Client: The target is the chaperone NapD from Alphaproteobacteria.

Target sequence: MTICSLVVYAKPENTDAVALKLAGLAGIEIHATDPGGKLVVTVDHADRRQCSETIMGLSAVPGVINTALVYEYHE

Starting minibinder: SMYLLVAKTKEIAEKVVDKAKKLKGFKATMRKSPSGGAYKIVISPIGDEESEDEVKIIRNFLERVLEEYGDDVRIMGRFRNFKPLNN

Predicted complex (target, then binder):
């Protein structure tokens, strides 16, 4: 099992729309936001490859400017 | 700051949350990981950000948690200037 924590960057005006889109994706939870358009997100999957694939796909989500990995938990 | 932790079992997560709720100036919640098999813990100051004294409190708390639970608890990040969504 792999859980990754990351910060997702969006424009401030798009934060709510990005949060809604991310919340609909399997294995993703949103834990916090800020007024500047940053979101604290975790990605949970059975293995590291699935986490990596989901993280790489986040850049294709409309409104996501960039992502930054913070920590990877692997059991 | 918001502190995000992961615990391997519900029992460990409950103990960490119960202890964190007793810290002066902090609140804590937990939820089960969507993938199963782990539990996420969010600890944050009741106010906007922790004071200098509260930084010492949470730092010492986290050190004790890591000592007590070892590999069964991990710190996933400290996120400054964020407000948790699920408090």
């Amino acid at each position: 099992m792999t859980i990754c924590s990351l910060v997702v960057y969006a424009k401030p005006e798009n934060t709510d729309a990005v949060a809604l889109k991310l919340a609909g994706l399997a294995g993703i939870e949103i834990h916090a936001t800020d007024p500047g358009g940053k979101l604290v997100v975790t990605v949970d999957h059975a293995d590291r490859r699935q986490c990596s694939e989901t993280i790489m796909g986040l850049s294709a989500v409309p409104g996501v400017i960039n992502t930054a990995l913070v920590y990877e938990y692997h059991e | 700051s918001m502190y995000l932790l992961v615990a391997k079992t519900k029992e460990i997560a409950e103990k960490v949350v119960d202890k964190a709720k007793k810290l002066k100036g902090f609140k804590a919640t937990m939820r089960k990981s969507p993938s199963g098999g782990a539990y996420k813990i969010v600890i944050s100051p009741i106010g906007d950000e922790e004071s200098e004294d509260e930084v010492k409190i949470i730092r010492n708390f986290l050190e004790r948690v890591l000592e007590e639970y070892g590999d069964d608890v991990r710190i996933m990040g400290r996120f400054r200037n964020f407000k948790p969504l699920n408090n």

Consultant: All structures and outcomes here, including any effect on binding, are computed predictions rather than measurements.

Client: The first candidate makes the binder edits M2I and P84A. M2 rests against target H31, A32 and V40, while P84 grazes H31 and A32. How does it fare?

Consultant: It is superior by the score and becomes the incumbent. I2 touches A32 and V40, and A84 remains peripheral. Branched isoleucine may suit that nonpolar patch, or alanine may relax the loop; neither edit is isolated.

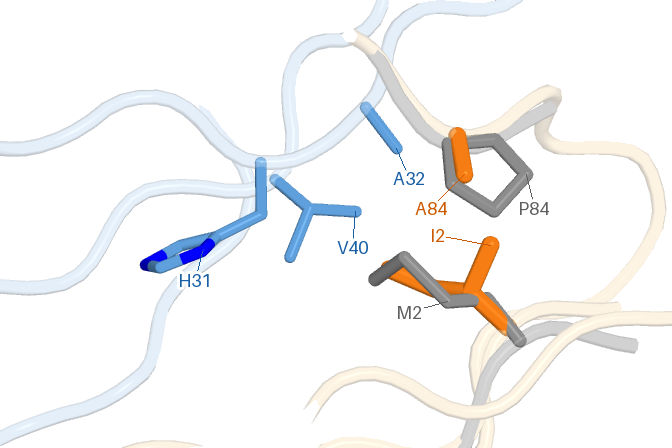
M2I and P84A beside target H31, A32 and V40, with old side chains gray, new ones orange and target residues blue. Throughout, dashed lines are the polar contacts of just the one model drawn; the discussion ignores those that don't recur across predictions.

Client: What about K8R with M76L? K8 skims target Y73 and E75. M76 lies against I3, C4, S5, Y71 and Y73, with a backbone hydrogen bond to S5.

Consultant: The score is essentially level, so the incumbent stays. R8 forms a salt bridge with E75. L76 keeps the hydrogen bond and the tyrosines but loses the other packing, so gain and loss may cancel.

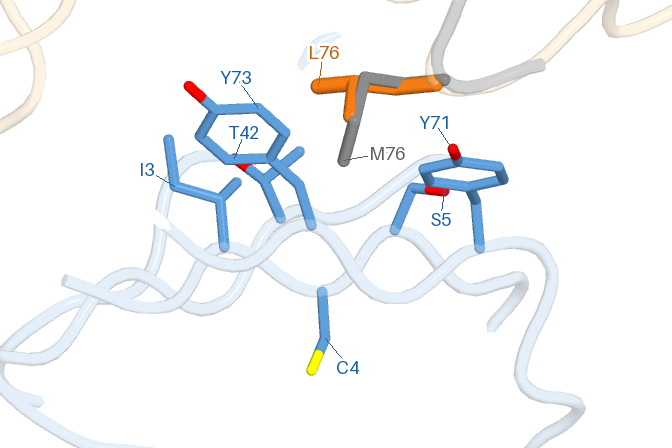
M76L with target I3, C4, S5, T42, Y71 and Y73.

Client: And V6I with A84P? V6 touches target Y73, and A84 brushes H31 and A32.

Consultant: This one is inferior by the score. I6 adds target I3, and P84 stays marginal, so the contacts offer little explanation. Restoring proline may undo an earlier benefit.

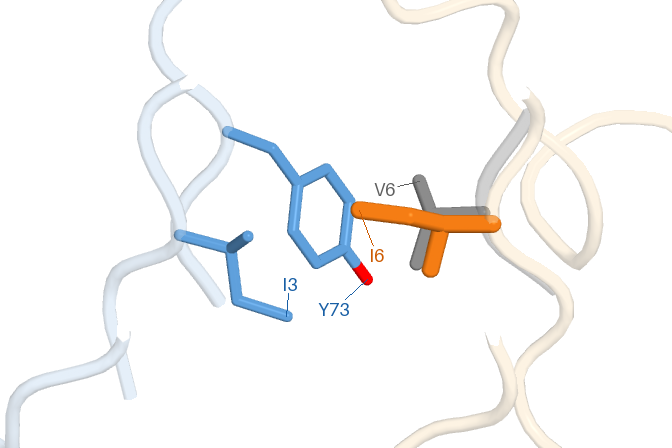
V6I with target I3 and Y73.

Client: Suppose we make K40E and I75P. K40 forms salt bridges with target E29 and D44, hydrogen-bonds to T42 and touches H31. I75 grazes Y71.

Consultant: The candidate is far inferior by the score. E40 keeps the T42 bond but loses the salt bridges and puts negative charge near E29, probably causing repulsion. P75 leans on Y71, though proline may distort its strand.

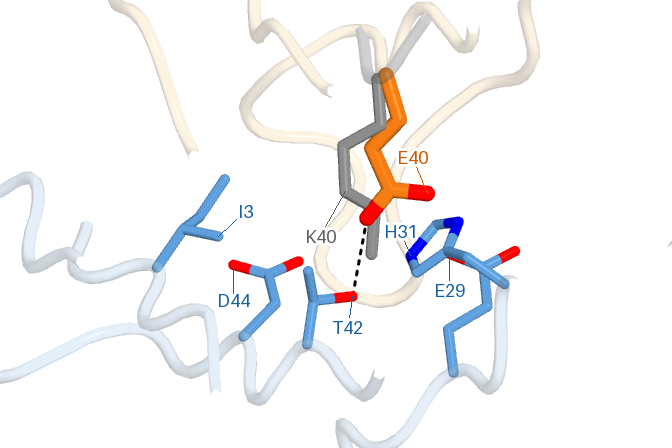
K40E with target I3, E29, H31, T42 and D44.

Client: How about L4F and F82H? L4 touches target H31, and F82 nestles among A32, T33, D34, K38, L39 and V40.

Consultant: By the score it is far inferior, and no reliable pose emerges. Phenylalanine might crowd H31, or polar histidine might suit the F82 pocket poorly, but there are no contacts to check.

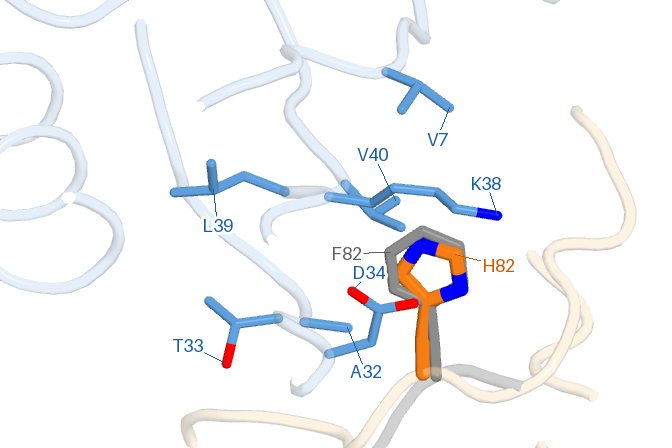
F82H with target V7, A32, T33, D34, K38, L39 and V40.

Client: What if K8L accompanies F82L? K8 sits at the fringe of target Y73 and E75, and F82 occupies that same pocket.

Consultant: That pairing is far inferior by the score. L8 settles against Y73, while L82 no longer reaches target L39. Leucine plausibly underfills a space suited to a flat ring, though removing positive charge near E75 could also matter.

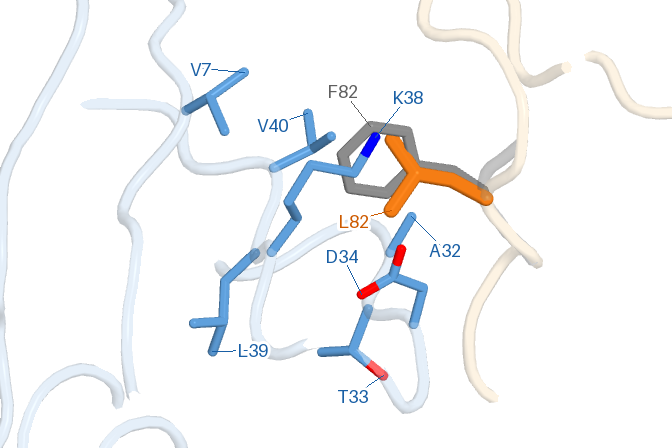
F82L with target V7, A32, T33, D34, K38, L39 and V40.

Client: Take G37V with N81Y. G37 hardly meets target M1, and N81 skims D34 and P35.

Consultant: The score rates it far inferior. V37 rests on M1, and Y81 only brushes D34. Despite gains elsewhere, binder K83 loses its backbone hydrogen bond with target T33, and binder K40 leaves H31. The bulkier residues may disturb their loops.

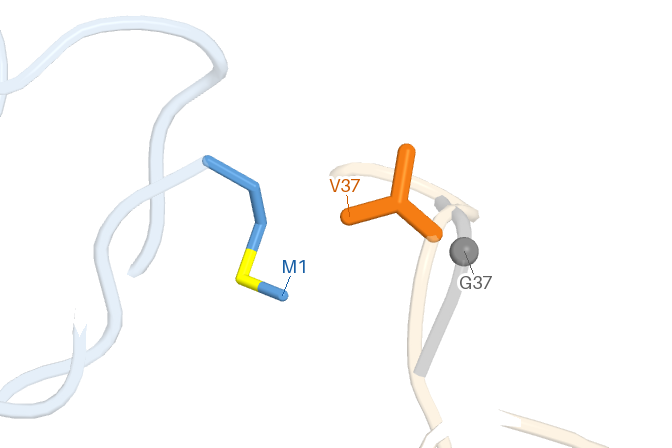
G37V with target M1.

Client: Consider L4T with I75W. L4 lies against target H31, and I75 has slight contact with Y71.

Consultant: The result is far inferior by the score. T4 has no lasting target contact, W75 still only grazes Y71, and binder M76 loses packing against target C4 and S5. Threonine may be too short, and tryptophan may unsettle its strand.

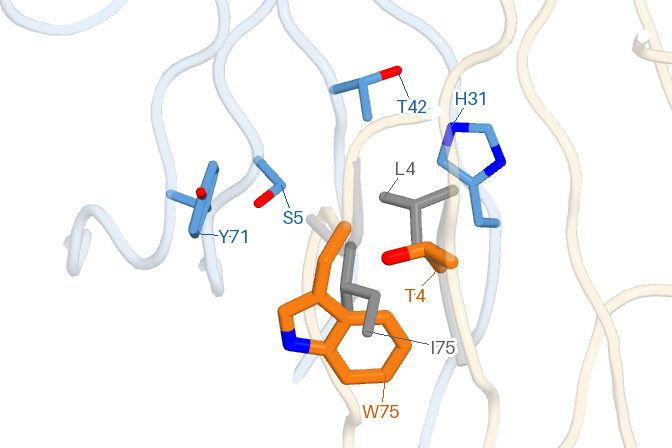
L4T and I75W with target S5, H31, T42 and Y71.

Client: What happens with L4M and F79Y? L4 meets target H31, while F79 covers V7, V40 and V70.

Consultant: It comes out inferior by the score. Both replacements keep those contacts, and Y79 adds a hydrogen bond to target S5. However, binder M76 loses its own S5 bond and its packing on I3 and C4, so the new hydroxyl may displace a useful arrangement.

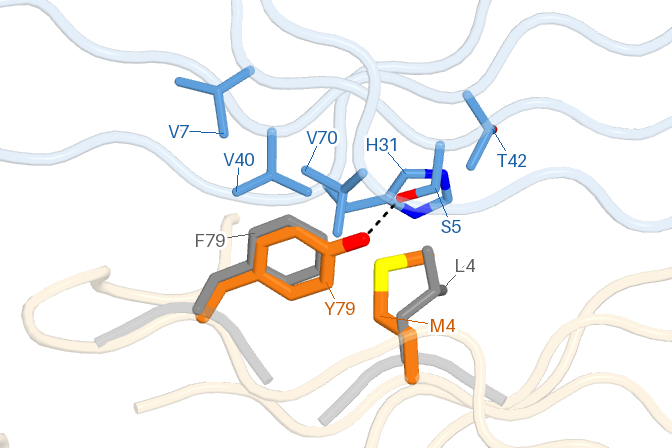
F79Y and L4M with target S5, V7, H31, V40, T42 and V70.

Client: And L4E with F82L? L4 touches target H31, and F82 sits in the pocket between A32 and V40.

Consultant: Far inferior by the score, with no trustworthy pose. F82L retains a pose when paired with K8L, which suggests that charge at position 4 adds to the trouble.

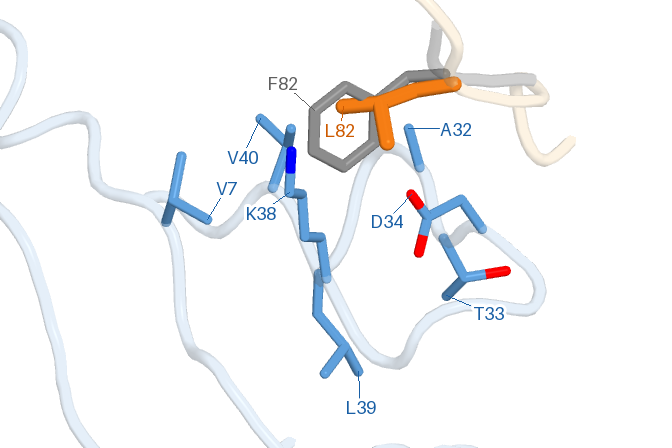
F82L with target V7, A32, T33, D34, K38, L39 and V40.

Client: How do G37P and L85V do? G37 grazes target M1. L85 lies along I30, H31 and A32, with a backbone hydrogen bond to H31.

Consultant: This candidate is superior by the score, and both edits carry forward in the new incumbent. P37 rests on M1, V85 keeps leucine's contacts, and binder S35 gains a hydrogen bond to target H45's backbone. Proline may steady its loop, and valine favors an extended backbone, but the credit cannot be divided.

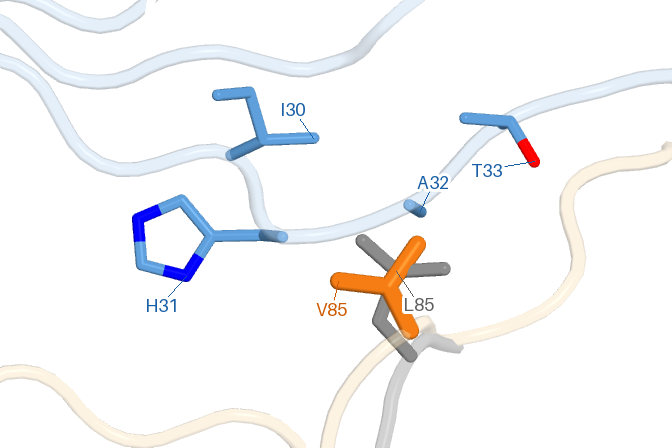
L85V with target I30, H31, A32 and T33.

Client: What of I2Y and K83Y? In this incumbent, I2 touches target H31, A32 and V40, and K83 pairs backbone to backbone with T33.

Consultant: By the score, the pair is far inferior. Y2 retains only A32, and Y83 loses the T33 bond, just brushing D34 and P35. Binder S35 also loses its bond to target H45. The large rings may disrupt a close fit.

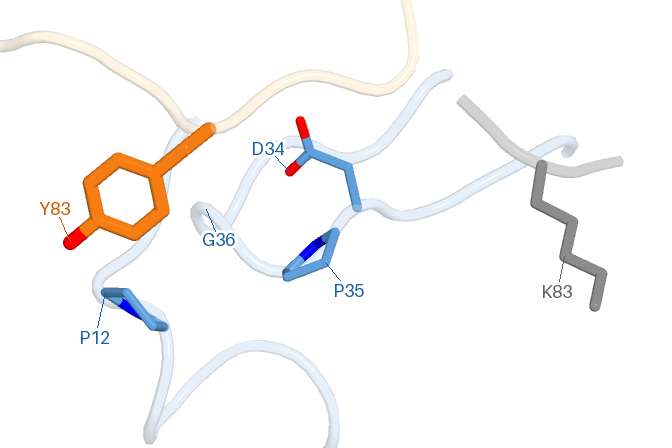
K83Y with target P12, D34, P35 and G36, the old binder laid onto the new pose.

Client: Take T9S with R31K. T9 has no persistent target contact, and binder R31 forms a salt bridge with target E29.

Consultant: The score hardly moves, and the incumbent stands. S9 stays off the interface and K31 preserves the bridge, so either positive side chain seems to serve.

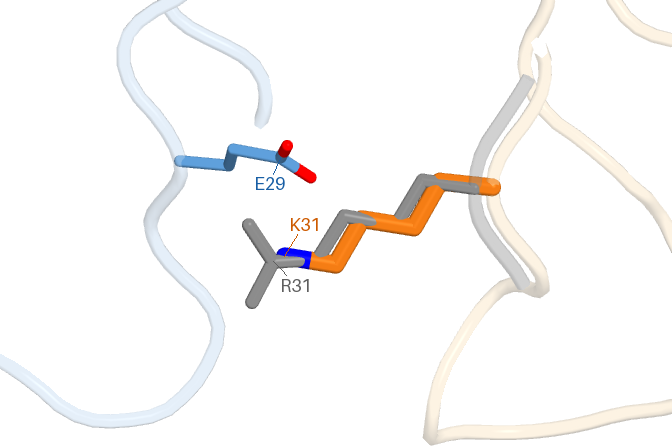
R31K with target E29.

Client: Suppose K40P joins K83E. K40 bridges to target E29 and D44 and touches I3, H31 and T42; K83 bonds to T33's backbone.

Consultant: That is far inferior by the score, and the pose shifts. P40 keeps only H31. E83 trades the T33 bond for a hydrogen bond to target Y9 and a salt bridge with K38. These probably cannot offset losing K40's charge and putting proline in a strand.

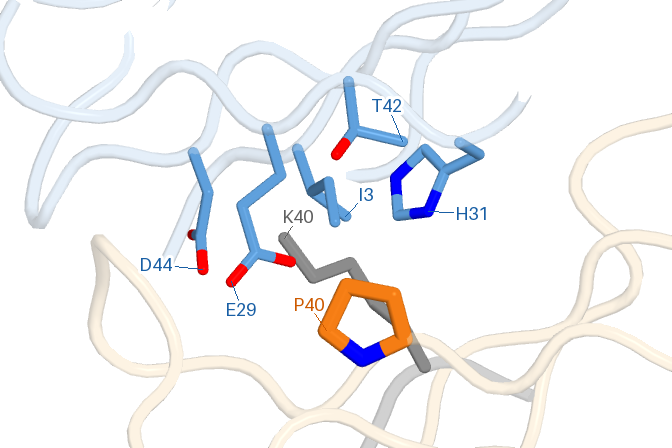
K40P with target I3, E29, H31, T42 and D44.

Client: What about R74L and F79V? R74 lies against target Y71 and Y73, and F79 spans V7, V40 and V70.

Consultant: The score marks it far inferior. L74 keeps the tyrosines, but V79 reaches only V40, and binder F82 loses target L39. Valine looks too small for this hydrophobic patch, although losing arginine may contribute.

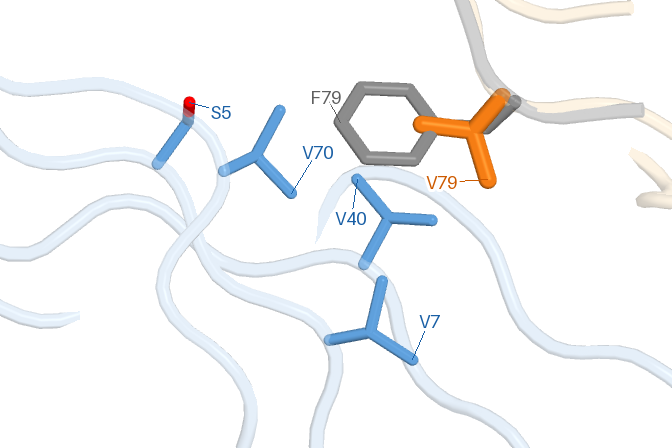
F79V with target S5, V7, V40 and V70.

Client: And S33P with F79L? S33 hydrogen-bonds to target D44, while F79 covers those same valines.

Consultant: Inferior by the score. L79 holds V40 and V70 but misses V7. P33 has no hydroxyl for D44, and binder P34 and S35 also leave that residue, S35 turning to target E29. Both losses plausibly count.

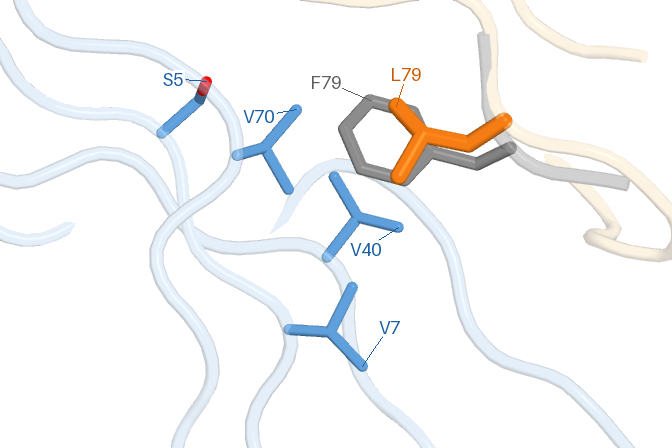
F79L with target S5, V7, V40 and V70.

Client: Consider R74K with K83P. R74 touches target Y71 and Y73, and K83 has its backbone bond to T33.

Consultant: This proves inferior by the score. K74 keeps the tyrosines, but P83 loses steady target contact, and binder I2, L4 and V85 shed some packing. Proline lacks a backbone amide hydrogen, which may break the pairing with T33.

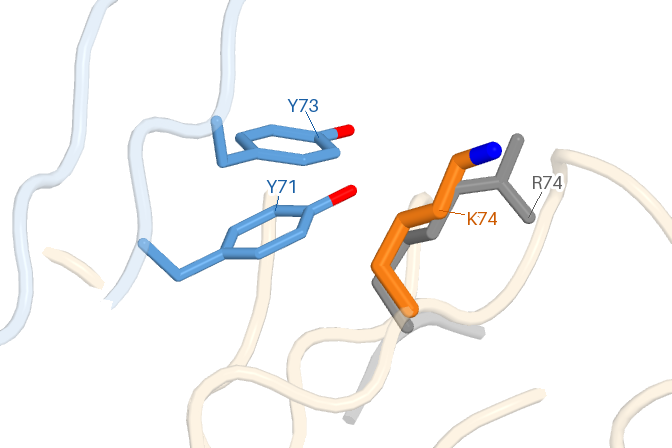
R74K with target Y71 and Y73.

Client: How do I2K and R31L fare? I2 rests on target H31, A32 and V40, and binder R31 bridges to E29.

Consultant: They leave the candidate far inferior by the score. K2 keeps only A32, L31 touches E29 without a salt bridge, and binder K40 loses its hydrogen bond to target T42. Charge is probably misplaced twice, added at a nonpolar patch and removed from an acidic one.

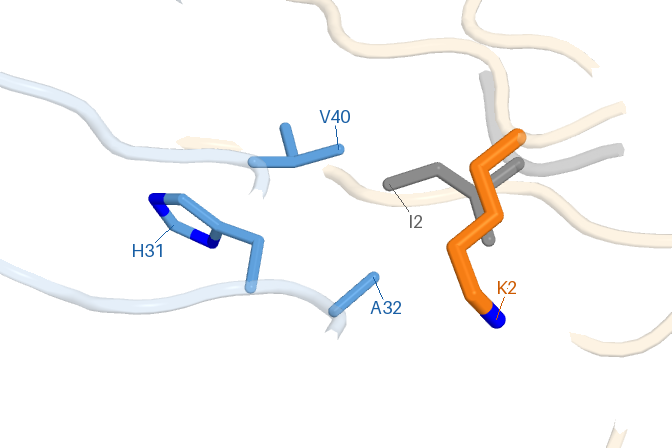
I2K with target H31, A32 and V40.

Client: Which design is best overall?

Consultant: The incumbent carrying M2I, G37P, P84A and L85V. It is far superior to the start by the score, and its interface is predicted with confidence.

Final sequence: SIYLLVAKTKEIAEKVVDKAKKLKGFKATMRKSPSGPAYKIVISPIGDEESEDEVKIIRNFLERVLEEYGDDVRIMGRFRNFKAVNN

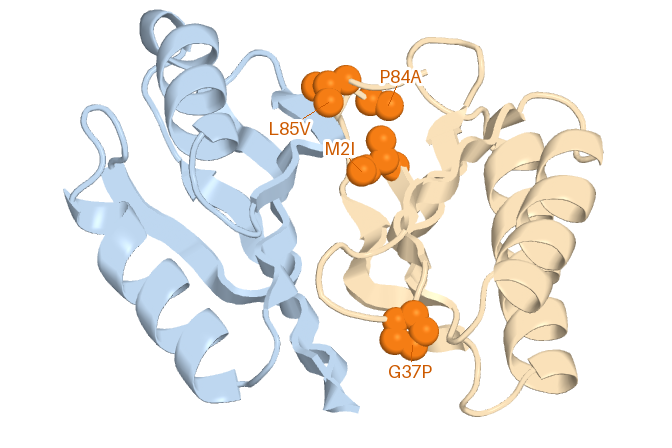
The final complex, with the target pale blue, the binder pale orange and side chains that differ from the start as orange spheres.

Client: So what does this target want from a binder?

Consultant: The edits come in pairs, so each preference is an inference. The predictions favor phenylalanine at binder 79, over target V7, V40 and V70, and at 82, in the pocket between A32 and V40. They favor aliphatic side chains at binder 2, 4 and 85 around target H31 and A32, and a long, flexible one at 76, reaching from target I3 to Y73.

Target E29 and D44 appear to want positive partners, lysine at binder 40 and arginine or lysine at 31, with serine at 33 bonding to D44. The favored designs also keep backbone hydrogen bonds from binder 76, 83 and 85 to target S5, T33 and H31.

The predictions disfavor shrinking the phenylalanines or making them more polar, placing charge or large rings at binder 2 and 4, and removing positive charge at 31 or 40. Proline appears in the best design at loop position 37, but looks best avoided in strands and at hydrogen-bonding positions 33 and 83.